Scientist: A loop at this site carries the only tryptophan in our target, a DUF2283 domain-containing protein from a Chloroflexota bacterium.

The target sequence is: MEPVLPLSEDMADAIEVRVNEVGDILYLRFLRAKIATGREFGDWRNLDYDSEGRLIGVELIGLPRGVSLRGLPEADRIREALIAHGPPKLRVEGYEVFHPLNEPAPTV

The starting nanobody, numbered sequentially rather than by an antibody scheme, is: QVQLQESGGGLVQPGGSLRLSCAASGTTVSSVSMGWYRQAPGKERELVASISRSGSARYAESVEGRFTISRDNVKNTLYLQMNSLKPEDTAMYYCRDLLGSSWGQGTQVTVSS

Computed backbone of the complex, before any changes:
């Protein structure tokens, strides 16, 4: 009986960019892994790392005014991932990242 | 399933203080970025304060120096201490897991003489 390919391998390769319901916060996930440490880089930019010290996630806050990727570890890799996987309203201009506020969520 | 329950709003005079509370279940307040939004009638939603997983707080310019976000990991509760309140702080205040999809009912803060 052949073993089924572990689901975690497929999920570990998936890159996902998610903008929250409000439209002002983005999370980029490079890998599905447990977060071991989080690092803050100036205002509104947080990077998450696994236990091996690998960058696994990026949180950007304040998208309507724009968030700079300058000075972040692996900034080019982050920029390329946002361009490749970002939702339609996400704009990346050089190293600046923008998204407008979304419409309020419907009631009920 | 994450549940967030805001409380502590009310009517207060200008210059007064309130402390908002947000009791959480289905998540741990220290394991995610948490924050407070506010929205007054006819205004855009505004992220007022946030606290990162590592405990670093950030504030909107309009409230910096007057508001303080904090959390109590034992009670699993997020707080917003609001001092020197002004009429323009009048709004419905919402606690959020900043990347989550859940909204509570909010708690009304009204600053009026």
């Amino acid at each position: 009986m052949e073993p089924v390919l572990p689901l975690s391998e497929d999920m570990a390769d998936a890159i996902e960019v998610r903008v929250n319901e409000v439209g002002d916060i983005l999370y980029l996930r490079f890998l599905r892994a447990k977060i071991a440490t989080g690092r803050e880089f100036g205002d509104w930019r947080n990077l998450d790392y696994d236990s091996e010290g690998r960058l696994i996630g990026v949180e950007l806050i304040g998208l309507p005014r724009g968030v700079s990727l300058r000075g972040l570890p692996e900034a080019d890799r982050i920029r390329e991932a946002l361009i490749a996987h970002g939702p339609p309203k996400l704009r990346v201009e050089g190293y600046e990242v923008f998204h407008p506020l979304n419409e309020p969520a419907p009631t009920v | 399933q994450v549940q967030l329950q805001e409380s502590g709003g009310g009517l207060v005079q200008p210059g007064g203080s309130l402390r908002l509370s947000c009791a959480a279940s289905g998540t741990t307040v220290s394991s995610v970025s948490m924050g407070w939004y506010r929205q007054a009638p006819g205004k855009e939603r505004e992220l007022v304060a946030s606290i990162s997983r590592s405990g670093s707080a950030r504030y909107a310019e309009s409230v910096e120096g007057r508001f303080t976000i904090s959390r109590d990991n034992v009670k699993n509760t997020l707080y917003l201490q609001m001092n020197s309140l002004k009429p323009e702080d009048t709004a419905m205040y919402y606690c959020r897991d900043l990347l989550g999809s859940s909204w509570g009912q909010g708690t009304q803060v009204t600053v009026s003489s």

Colleague: Every structure and outcome here is computed, and none has been confirmed by experiment.

Scientist: The first round is S33H, in the binder's CDR1. What happens?

Colleague: Computed binding holds steady. Serine hydrogen-bonds to target E59, and histidine keeps that bond while also resting against the glutamate. The extra contact brings no clear gain, so the starting design remains our baseline.

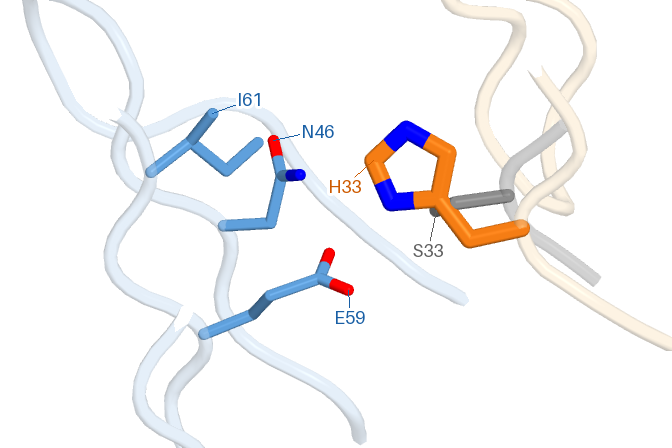
S33H near target N46, E59 and I61, with the old side chain gray, the new one orange and target residues blue. Each close-up shows one of several predicted models, with close polar atoms joined by dashes; the discussion ignores those that don't recur across predictions.

Scientist: And Y59L, in CDR2?

Colleague: It scores about level and is set aside. Either residue only grazes target W44. New contacts elsewhere, from binder R45 to target E103 and A105 and from binder W103 to target P106, bring no net benefit.

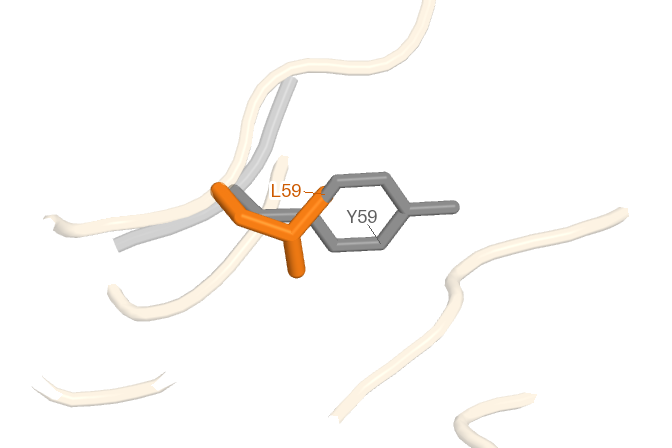
Y59L, with no target residue close enough to be drawn.

Scientist: What does R53Y do in the same loop?

Colleague: Computed binding goes down. Arginine lies against target I35 and forms a salt bridge with target D48. The tyrosine variant cannot be placed reliably, so either the lost charge or the rigid ring might be responsible.

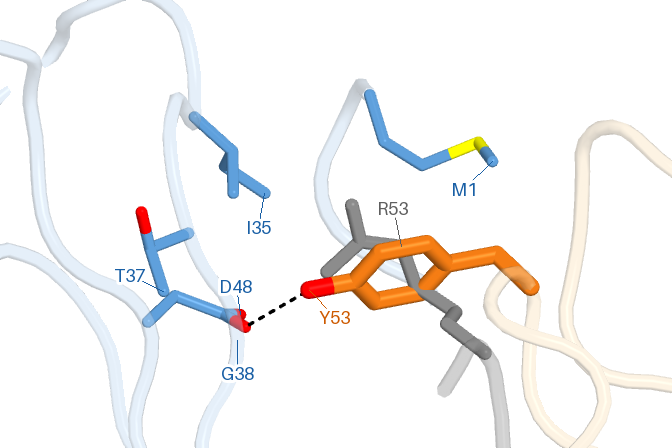
R53Y beside target I35, T37, G38 and D48.

Scientist: How about S56N, also in CDR2?

Colleague: Predicted affinity is essentially unchanged, and serine stays. Asparagine still touches target E40 but loses serine's hydrogen bond to it, suggesting that the bond contributes little.

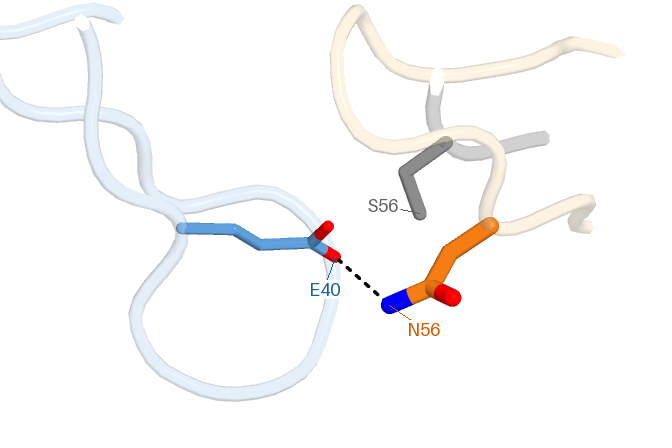
S56N next to target E40.

Scientist: What about L98E, in CDR3?

Colleague: That is expected to reduce affinity. Leucine sits against target I25, while its backbone hydrogen-bonds to target N20. Glutamate's placement is uncertain, but burying a charge beside isoleucine would plausibly be costly.

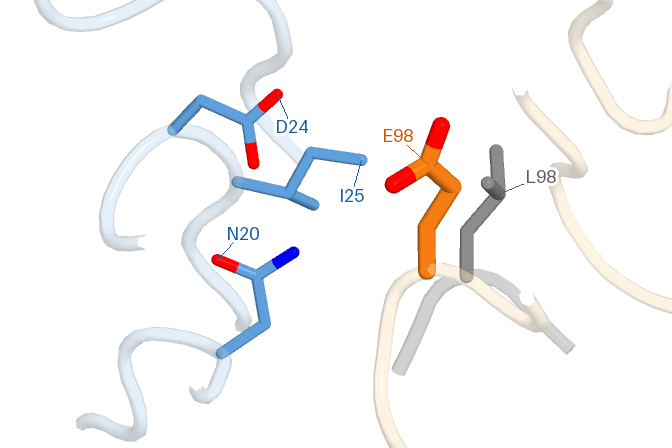
L98E near target N20, D24 and I25.

Scientist: And the shorter acid, L98D?

Colleague: It too is inferior by the score. There is no dependable structure to inspect, but aspartate probably cannot replace leucine's hydrophobic contact with target I25 either.

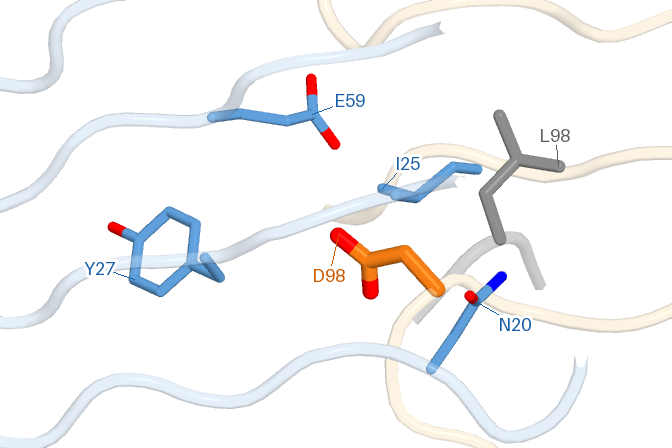
L98D among target N20, I25, Y27 and E59.

Scientist: This round pairs two CDR2 edits, S52K/R53I. How do they fare?

Colleague: Computed binding falls. In the baseline, binder S52 only brushes target E40 and N46, while binder R53 makes a salt bridge to target D48 that isoleucine cannot form. With simultaneous edits and an unresolved arrangement, neither can be blamed alone.

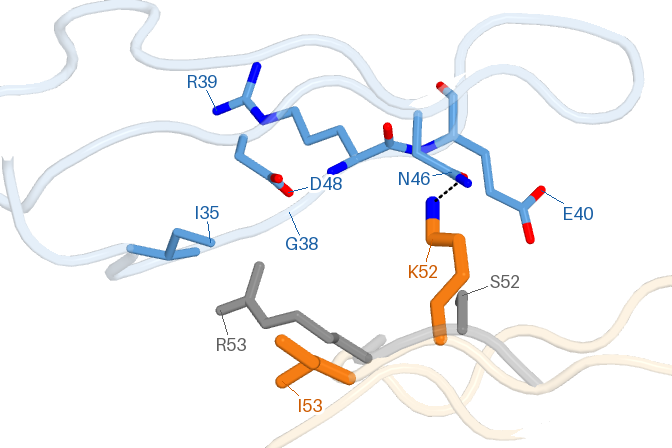
S52K/R53I with target I35, E40, N46 and D48.

Scientist: What comes of S56A?

Colleague: It ties with the baseline and is not kept. Like asparagine, alanine stays against target E40 without the hydrogen bond, so the serine hydroxyl looks dispensable.

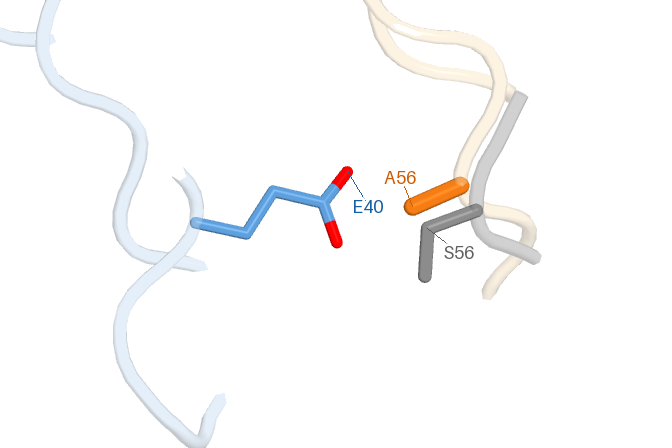
S56A beside target E40.

Scientist: And removing a CDR2 side chain with R58G?

Colleague: Computed binding hardly moves, so the baseline stands. Arginine forms a salt bridge with target E40, hydrogen-bonds to the backbone of target G42 and leans on target D43 and W44. Glycine keeps only a faint touch on that tryptophan, and binder R53 also leaves target I35. The contacts don't explain why this costs so little.

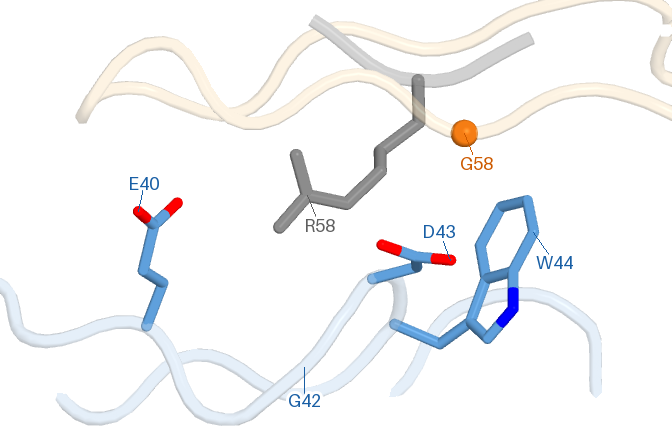
R58G near target E40, G42, D43 and W44.

Scientist: Back in CDR3, what does L99F do?

Colleague: No real change in affinity is expected, and leucine stays. It rests on target Y27, whereas phenylalanine also reaches target R18, N20, I25 and L26 and adds a backbone hydrogen bond to that arginine. The larger ring seems to fit without helping.

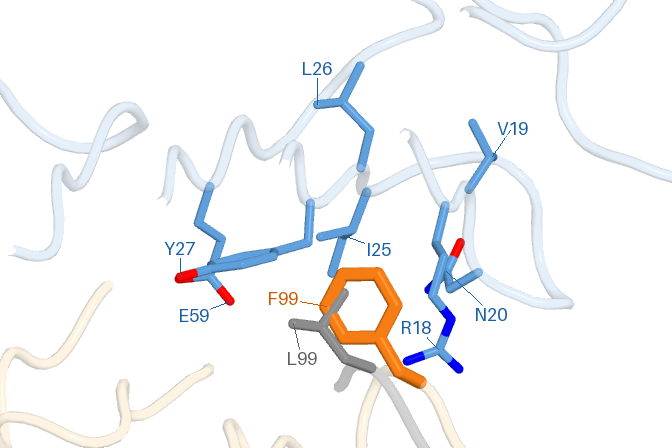
L99F among target R18, N20, I25, L26 and Y27.

Scientist: What about R53S?

Colleague: Computed binding goes up, making this the new baseline. Serine gives up the salt bridge to target D48 and scarcely reaches target I35. Meanwhile, binder R58 trades its salt bridge with target E40 for a hydrogen bond to the backbone of target R45. Lost charge alone therefore cannot explain the tyrosine result. Perhaps this spot tolerates flexible arginine, resists rigid bulk and settles best with something small.

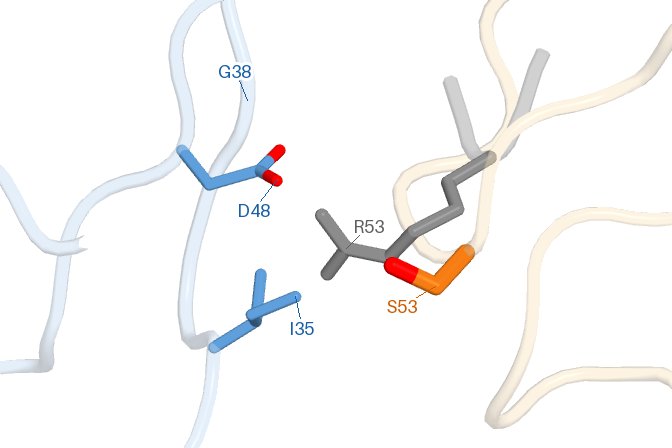
R53S beside target I35, G38 and D48.

Scientist: On that baseline, how does L98Y fare?

Colleague: It is far inferior by the score. Tyrosine has no trustworthy placement, but its ring may be too large for leucine's space at target I25, which could also disturb the backbone bond to target N20.

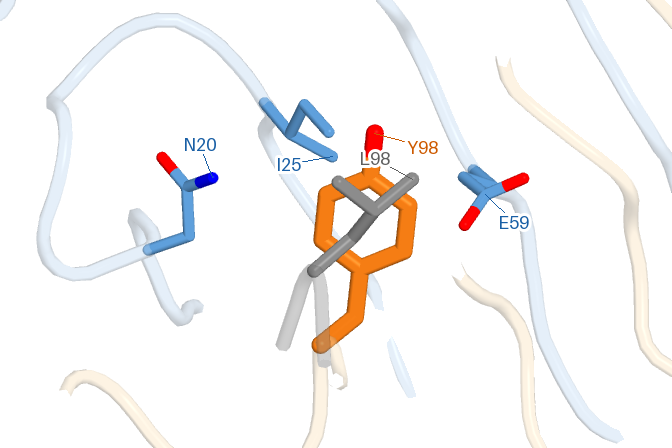
L98Y laid onto the earlier design's pose, with target N20, I25 and E59.

Scientist: And Y59D/S101E, spanning CDR2 and CDR3?

Colleague: The pair is expected to enhance affinity, and both edits join the baseline. Before and after, binder position 59 only skims target W44, and position 101 target E21. The gains over the previous baseline lie elsewhere: binder R45 meets target P104, binder R58 recovers its salt bridge to target E40, and binder W103 hydrogen-bonds to target E21. The effect may be indirect, and neither edit can take sole credit.

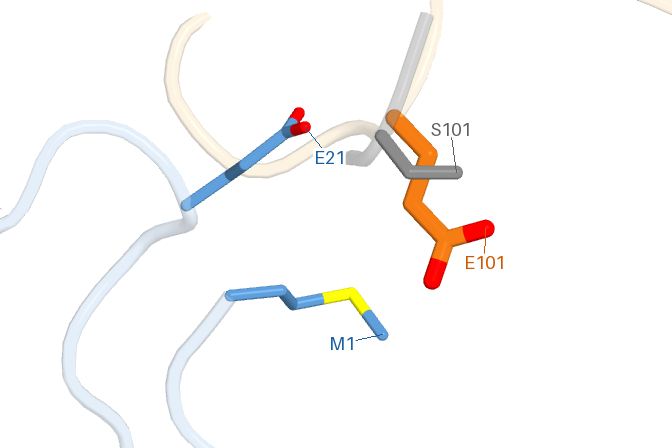
S101E with target M1 and E21.

Scientist: What does D59N do from there?

Colleague: Computed binding stays level, so aspartate is retained. Both residues sit at the fringe of target W44, and binder R45 loses contact with target V22. A negative charge at binder position 59 appears unnecessary.

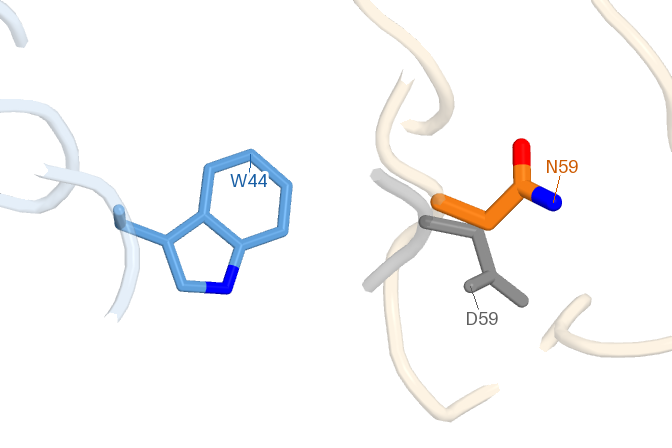
D59N near target W44.

Scientist: How about L99E?

Colleague: Computed binding drops sharply. In this baseline, leucine lies on target Y27 and makes a backbone hydrogen bond to target R18. The variant's geometry is uncertain, but since phenylalanine is tolerated, the position probably needs a hydrophobic surface against the target's ring.

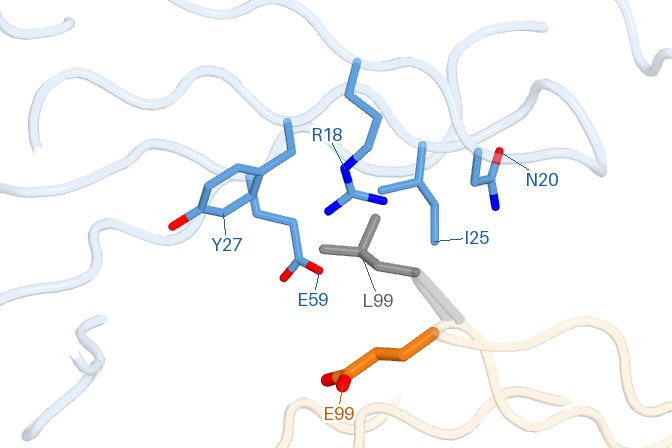
L99E among target R18, N20, I25, Y27 and E59.

Scientist: And R96K, at the base of CDR3?

Colleague: It is superior by the score and is carried forward. Lysine preserves arginine's salt bridge with target E21, while binder R58 again loses its own with target E40. The more compact charged group may fit better, though the contacts don't show why.

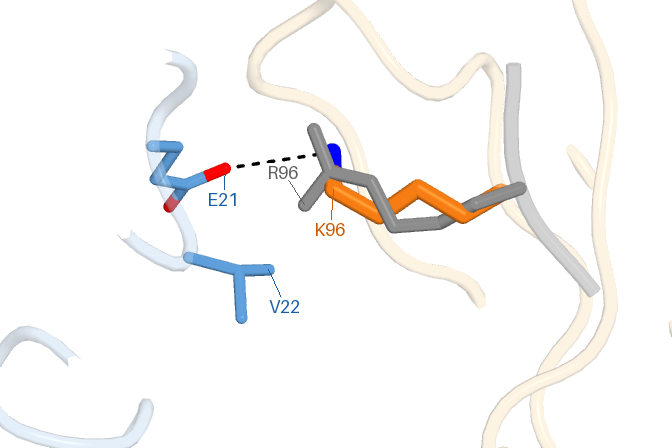
R96K beside target E21 and V22.

Scientist: Which design comes out best overall?

Colleague: The one carrying R53S/Y59D/R96K/S101E. Its computed binding is far above that of the start, with moderate confidence in the predicted interface.

Its sequence is: QVQLQESGGGLVQPGGSLRLSCAASGTTVSSVSMGWYRQAPGKERELVASISSSGSARDAESVEGRFTISRDNVKNTLYLQMNSLKPEDTAMYYCKDLLGESWGQGTQVTVSS

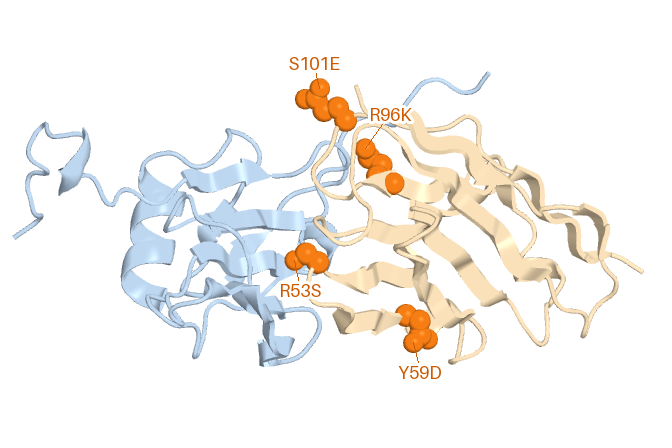
The whole final complex, with the target pale blue, the binder pale orange and side chains that differ from the start as orange spheres.

Scientist: So what does this target want from a binder?

Colleague: The predictions favor a hydrophobic CDR3 pair, binder L98 and L99, covering target I25 and Y27 and making backbone hydrogen bonds to target N20 and R18. They also favor lysine over arginine at binder position 96, opposite target E21, and a small serine at 53. Y59D/S101E helps as a pair, despite little direct contact.

Binder framework residues Y37, E44, R45 and W103 meet the target loops around V22 and P104, though no round tests them. Binder positions 33, 56 and 58 touch the target but tolerate the edits tried. The things to avoid, by these predictions, are acids at binder positions 98 and 99, tyrosine at 53 or 98, and the S52K/R53I combination.